# Side-chain swaps in an antibody against ThiS

A glycine ends the chain of bacterial ThiS, the sulfur carrier of thiamine biosynthesis. The site considered here includes that glycine-rich tail and nearby strands. The binder is an antibody Fv, with residues numbered sequentially along each chain.

Target: MAQETSGELKLTVNGEMRRIAAGATIADLVESLGLNPQKVAVEHNAEIAPRSTLADVALADGDVLEIVHFVGGG

Starting design: VH: QVQLQQPGAELVKPGASVKLSCKASGYTFTDSNMHWVKQRPGHGLEWIGEIDPEDGETNYNEKIQKKATLTADKSSSTAFMQLSSLTSEDSAVYYCARVDLTLLTLVWGAGTTVTVSS VL: DILLTQSPAILSVSPGERVSFSCRASQSVHSFLHWYQQRTNGSPRLLIKYTTESMSGIPSRFSGSGSGTDFTLSINSVESEDIANYYCQQIYSATLTFGSGTKLEIK

In silico complex, binder last:
Amino acid sequence: MAQETSGELKLTVNGEMRRIAAGATIADLVESLGLNPQKVAVEHNAEIAPRSTLADVALADGDVLEIVHFVGGG
Amino acid sequence: QVQLQQPGAELVKPGASVKLSCKASGYTFTDSNMHWVKQRPGHGLEWIGEIDPEDGETNYNEKIQKKATLTADKSSSTAFMQLSSLTSEDSAVYYCARVDLTLLTLVWGAGTTVTVSS
Amino acid sequence: DILLTQSPAILSVSPGERVSFSCRASQSVHSFLHWYQQRTNGSPRLLIKYTTESMSGIPSRFSGSGSGTDFTLSINSVESEDIANYYCQQIYSATLTFGSGTKLEIK
């Protein structure tokens, strides 16, 4: 269906370009940064993404994310 | 229900040190960082720093003169802030505040009023 | 370093009036801005998180708006129990900062 769009997504994360595999979720992105999805707040395309939804929201090419990590806590 | 218990007041002499306590209850102490905030009379809220109670790792506000040393005791579920070399400018209310992992916001103690007076 | 400037320092109004509290950031904090109420002799109470999200139990007369560098807390009909200091807080940077505060007085 979207075979010609498969591959890598280009995202803006905290103001910097980052690539991730097509099909990745916000939670996958958070984990790829070495962060815990249970300890972040995420703004996805100018809207707060509820933490309970991060594993269910698929990323799209050109997405803009701001990720704030609560420092510490295991 | 009160989750962070702080003594109401401390009276100390200039040049001395004081160790302020913040006893946690009603949640798992080591799951979230403890923050400390200073409020002088007639001034706003000033973040002092935070501690990870699991491993004792600290992060301090680099824009203010360091007066504070943060520690935590897992066995008593208590966070501590030691203030050293006290002057009248250290007279303030000092709050502890923890990160609530459900809300990802701070939950505040009632604060300790420190009065530095000779 | 993100500086939060709140204006005015003091608001003096009659009961039932609409009031707005302004918070301006020296650089964008996106939507990562909170509003607190602090009554005399009380600890800070979180009213609004992430610019617009009211905390449970907060009266509906409180609302938040804005984004980036310009943020507003509004009370659409002030009540005497609203006498307090109001602070904005950004959580975008690792160094948490608070605004200077606005004191609300009721005539």

Every structure and binding effect here is computed, not measured. Each variant is made from, and compared with, the best design so far, called the template.

## Light-chain F32W

Would light-chain F32W hurt predicted binding?

Prediction: Yes, it should hurt. Tryptophan enlarges an aromatic side chain in CDR-L1, but neither the starting design nor this variant docks reliably, so contacts cannot explain the drop.

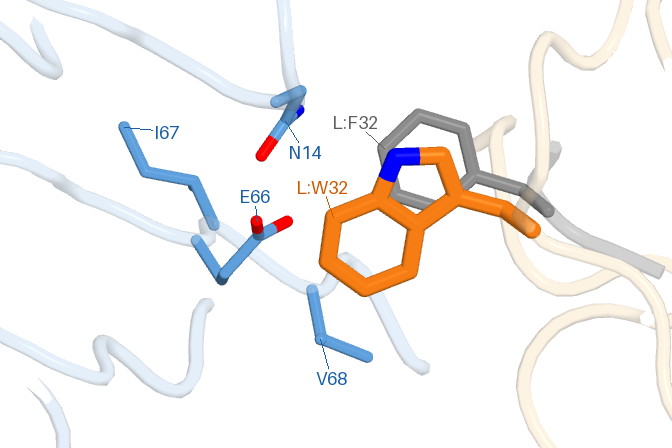
Light-chain F32W near target E66 and V68, with the old binder overlaid on the new pose (old side chain gray, new orange, target blue). Dashes in these pictures mark polar contacts in a single prediction; some don't hold up in repeat predictions, and the text doesn't count them.

## Heavy-chain N33S and V99D, light-chain Y92Q

Is the modelled effect of these swaps positive, negative, or null?

Prediction: Negative. They shorten a CDR-H1 side chain, add charge to CDR-H3 and remove a CDR-L3 ring. Docking stays uncertain, and no single swap can be blamed.

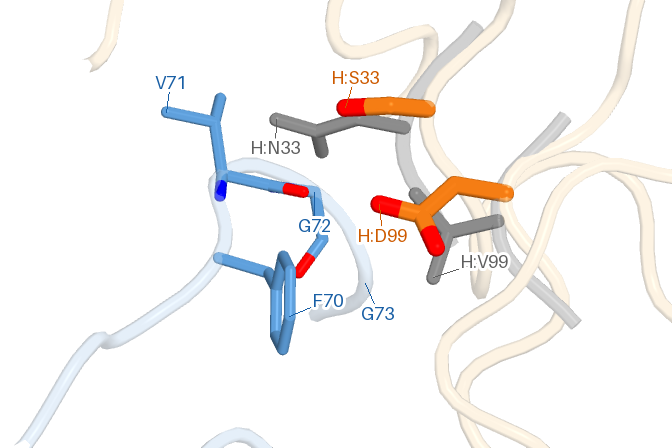
Heavy-chain N33S and V99D with target F70 to G73.

## Light-chain S31Y

Is it true that light-chain S31Y would leave predicted binding unaffected?

Prediction: No, binding would drop. A large ring replaces a small CDR-L1 hydroxyl side chain, with no dependable pose to show why that costs.

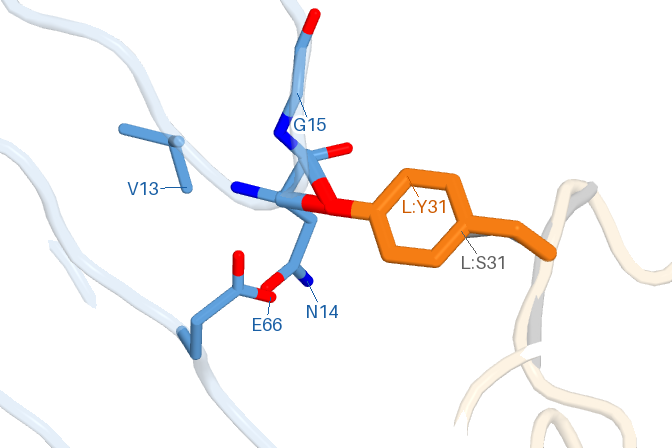
Light-chain S31Y near target N14 and E66, with the old binder overlaid on the new pose.

## Heavy-chain N33I

Does heavy-chain N33I sacrifice predicted binding strength?

Prediction: Yes, strength falls. Branched, nonpolar isoleucine lacks the amide's hydrogen-bonding ability, though the binder's placement remains too uncertain to establish a cause.

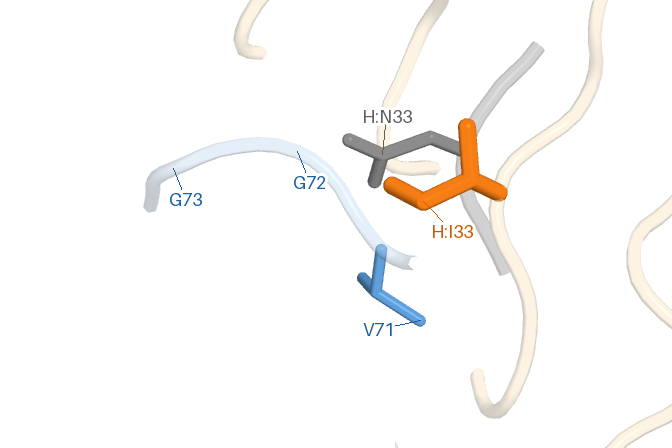
Heavy-chain N33I with target V71, G72 and G73.

## Heavy-chain D52T and L104M, light-chain F32L

Can you tell whether these swaps damage the modelled interface?

Prediction: Binding likely holds about level. CDR-H2 loses a charge, while CDR-H3 and CDR-L1 exchange hydrophobic side chains. A tie between unreliably docked designs says little, and the template stays.

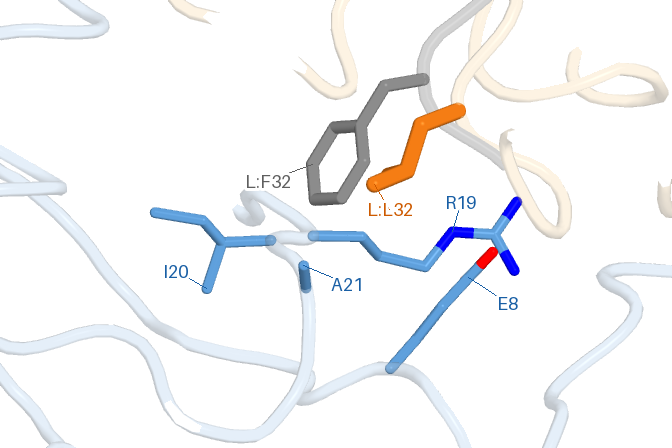
Light-chain F32L near target R19 and I20, with the old binder overlaid on the new pose.

## Heavy-chain L101Y, light-chain Y50H and E53P

Would these swaps hurt predicted binding?

Prediction: Yes, they are expected to hurt. CDR-H3 gains a ring, while CDR-L2 gets a smaller ring and a rigid proline. No trustworthy contacts are available to explain the result.

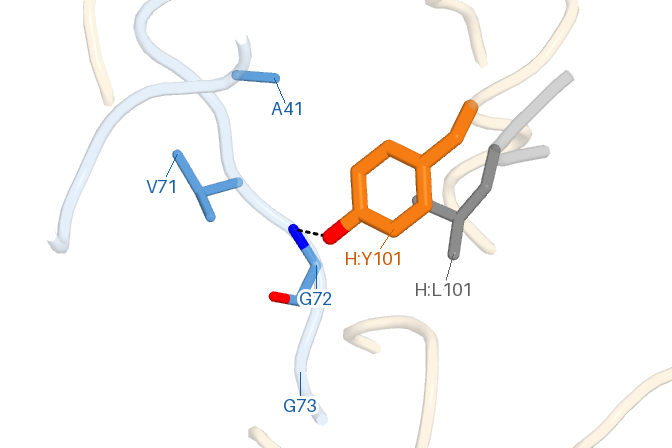
Heavy-chain L101Y near target A41 and V71, with the old binder overlaid on the new pose.

## Light-chain L96H

Is the effect of light-chain L96H on computed affinity positive, negative, or null?

Prediction: Positive, and this becomes the template. The binder now docks convincingly, yet the CDR-L3 histidine makes no consistent target contact. It may act indirectly, by shaping neighboring loops.

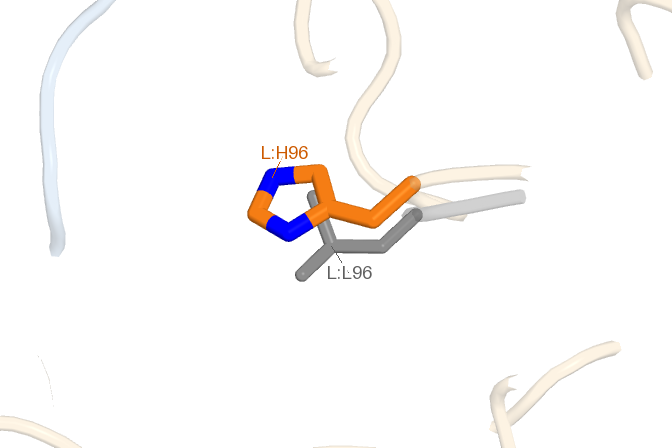
Light-chain L96H, with no target residue close enough to draw.

## Heavy-chain D31V, light-chain F32R and E53M

Is it true that these swaps would leave predicted binding unaffected?

Prediction: No, binding would drop, and docking becomes uncertain. In the template, heavy-chain D31 has a backbone hydrogen bond to target K39, and light-chain E53 grazes target I48. Light-chain F32 rests against target A41, E43, E66 and V68. Arginine might seem suited to those glutamates, but it gives up a ring that covers nonpolar strand surface. That is a plausible cause, though not isolated.

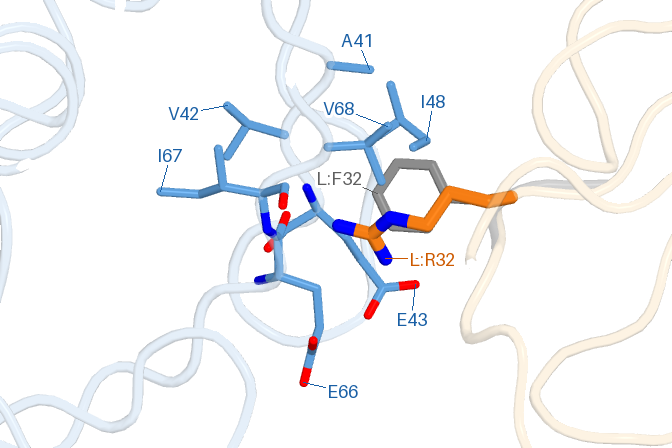
Light-chain F32R overlaid on the earlier pose, near target A41, E43, E66 and V68.

## Heavy-chain T30Q and N33M

Do these swaps sacrifice predicted binding strength?

Prediction: Yes, severely, and the pose is no longer reliable. In the template, heavy-chain T30 shares a backbone hydrogen bond with target G73, while heavy-chain N33 bonds to the backbone of target V71 and G72. Methionine cannot replace those amide bonds, and either longer side chain may crowd the tail.

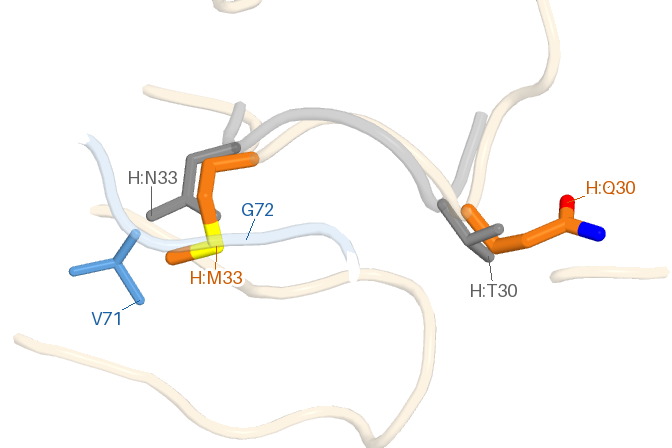
Heavy-chain N33M and T30Q overlaid on the earlier pose, near target V71 and G72.

## Heavy-chain L104I

Can you tell whether heavy-chain L104I damages the modelled interface?

Prediction: Yes, binding likely suffers. This CDR-H3 leucine nestles against target K39, V40, A41 and F70, whereas the variant has no settled pose. Isoleucine branches nearer the backbone and may fit this snug arrangement poorly.

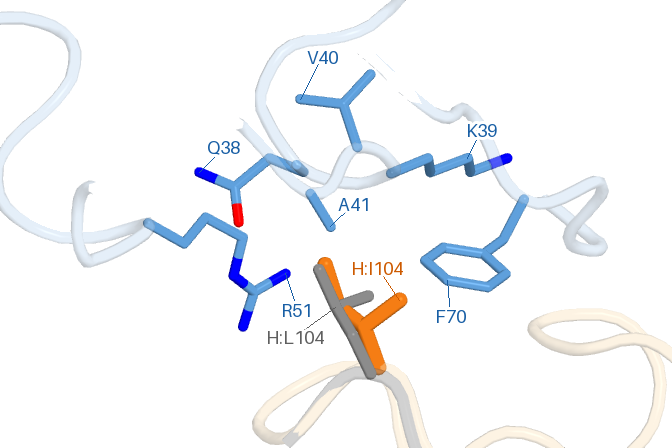
Heavy-chain L104I with target K39, V40, A41 and F70.

## Heavy-chain N33G and T102D, light-chain A94S

Would these swaps hurt predicted binding?

Prediction: No, they should help greatly, and all enter the template. Heavy-chain T102 only brushes target R51, while D102 forms a salt bridge with that helix residue. Heavy-chain G33 gives up the asparagine's hydrogen bonds and just skims target V71, which now meets heavy-chain E50 and D52. Heavy-chain T30 loses target G73, and heavy-chain L104 loses target V40. Light-chain 94 has no lasting contact either way. Charge pairing and room for the tail could both contribute.

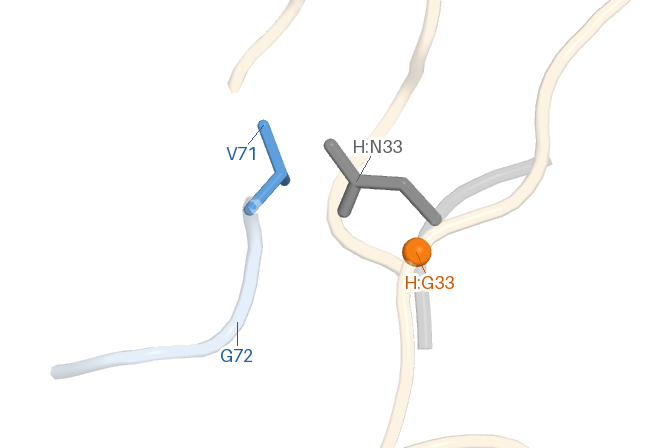
Heavy-chain N33G with target V71 and G72.

## Light-chain H30N

Is the effect of light-chain H30N on computed affinity positive, negative, or null?

Prediction: Negative. The CDR-L1 histidine leans on target E66, whereas asparagine hydrogen-bonds to target E43. Heavy-chain V99 gains contact with target G74, but heavy-chain D52 loses target V71. The new bond apparently does not repay the lost packing.

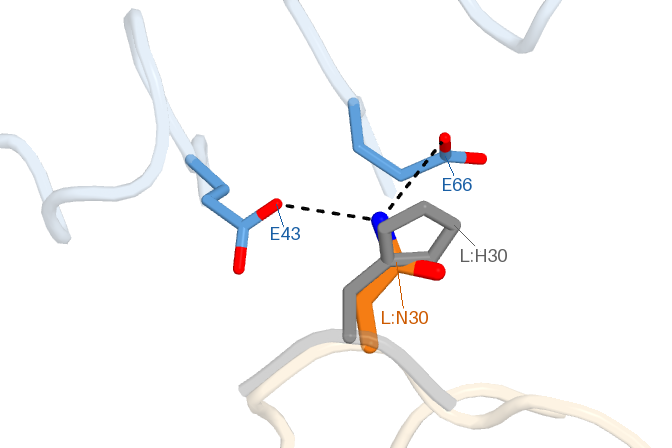
Light-chain H30N with target E43 and E66.

## Light-chain Y92P

Is it true that light-chain Y92P would leave predicted binding unaffected?

Prediction: No, binding would drop sharply, and docking turns unreliable. The tyrosine hydrogen-bonds to target E66 and lies against it and V68. Proline offers neither the hydroxyl nor the reach, and may also distort CDR-L3.

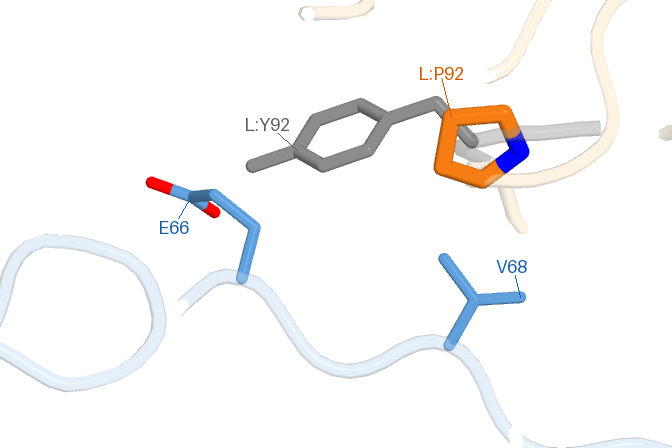
Light-chain Y92P overlaid on the earlier pose, near target E66 and V68.

## Heavy-chain L104I on the current template

Does heavy-chain L104I sacrifice predicted binding strength here?

Prediction: No, strength improves, and the swap is kept. The leucine now contacts only target A41, and isoleucine has no persistent contact. Meanwhile, heavy-chain D100 gains a salt bridge to target R51, and heavy-chain L101 reaches target V40 and F70. With less leucine packing to lose than before, the swap may let CDR-H3 resettle.

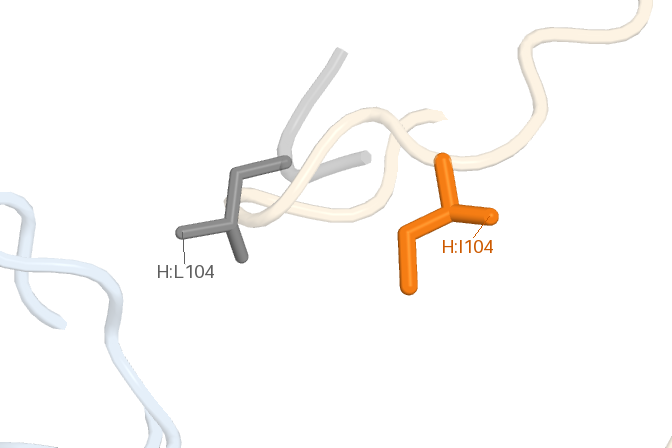
Heavy-chain L104I, with the old binder overlaid on the new pose and no target residue close enough to draw.

## Heavy-chain G33D, light-chain S94L

Can you tell whether these swaps damage the modelled interface?

Prediction: Yes, binding likely suffers badly. Heavy-chain G33 shares a backbone hydrogen bond with target G72, whereas aspartate presses on target V71. Light-chain L94 brushes target H69, where serine has no regular contact. Heavy-chain D100 loses its salt bridge, and heavy-chain L101 loses target V40 and G73. The aspartate may displace the tail, though the leucine could share the blame.

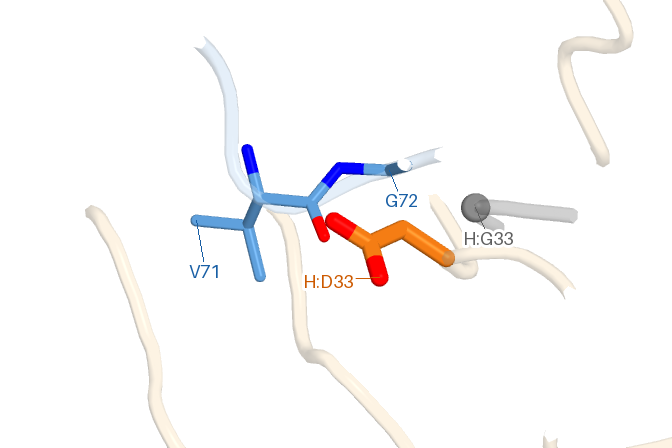
Heavy-chain G33D with target V71 and G72.

## Heavy-chain T58S and T105P

Would these swaps hurt predicted binding?

Prediction: No, they should help, and both are kept. Heavy-chain 58, in CDR-H2, only grazes target V71 before and after, and heavy-chain 105 makes no stable contact. Elsewhere, hydrogen bonds involving backbone form between heavy-chain G33 and target G73, heavy-chain E50 and target V71, and heavy-chain L101 and target R51. Heavy-chain D100 loses its salt bridge, and L101 leaves target V40 and F70. The benefit looks indirect, perhaps from proline stiffening CDR-H3.

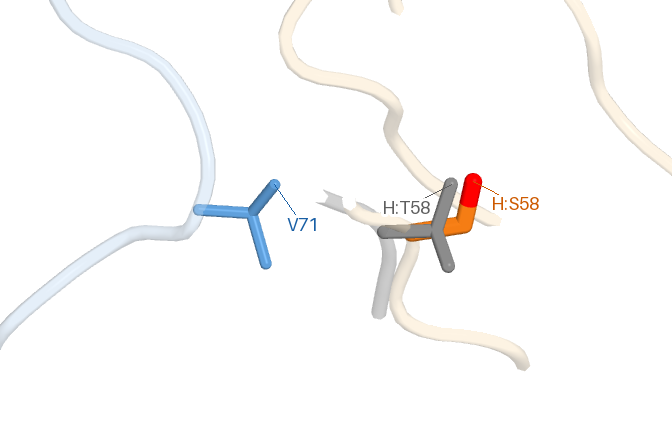
Heavy-chain T58S with target V71.

## What ThiS wants from a binder

This last variant is the best overall, with a confidently modelled interface and far better predicted binding than the start. It carries heavy-chain N33G, T58S, T102D, L104I and T105P, plus light-chain A94S and L96H.

Final design: VH: QVQLQQPGAELVKPGASVKLSCKASGYTFTDSGMHWVKQRPGHGLEWIGEIDPEDGESNYNEKIQKKATLTADKSSSTAFMQLSSLTSEDSAVYYCARVDLDLIPLVWGAGTTVTVSS VL: DILLTQSPAILSVSPGERVSFSCRASQSVHSFLHWYQQRTNGSPRLLIKYTTESMSGIPSRFSGSGSGTDFTLSINSVESEDIANYYCQQIYSSTHTFGSGTKLEIK

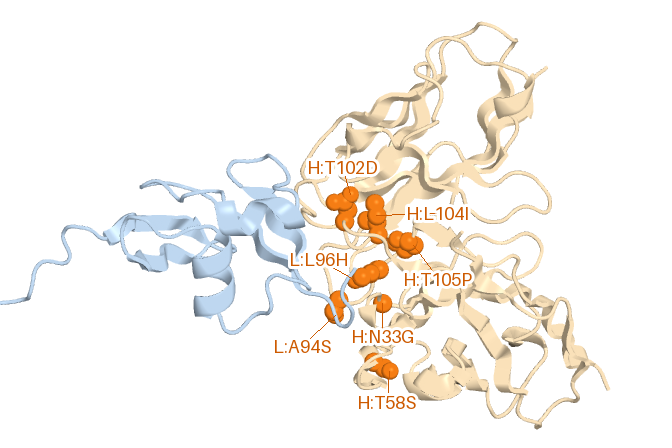
The final complex, with the target pale blue, the binder pale orange and changed side chains as orange spheres.

Along the target's tail, the predictions favor space and hydrogen bonds to the backbone. Heavy-chain G33 bonds to target G73, while heavy-chain E50, D52 and E57 surround target V71. D52 also forms a salt bridge with target K39. Acidic CDR-H3 residues pair with target R51 in some improved templates, but those bridges do not persist, and heavy-chain L101 finally holds it through the backbone.

On the strands, they favor aromatic rings with polar groups for the glutamates. Light-chain F32 and Y50 cover target A41 and I48, with F32 also reaching V68. Light-chain S31 bonds to target E43, and light-chain Y92 bonds to target E66 alongside light-chain H30. Target F70 takes nonpolar contact from heavy-chain L103 and light-chain I91 and H96.

The predictions disfavor proline at light-chain 92, asparagine at light-chain 30 and, less certainly, side chains at heavy-chain 33 or replacements for light-chain F32. Heavy-chain L104I shows that a swap's predicted value can depend on its template.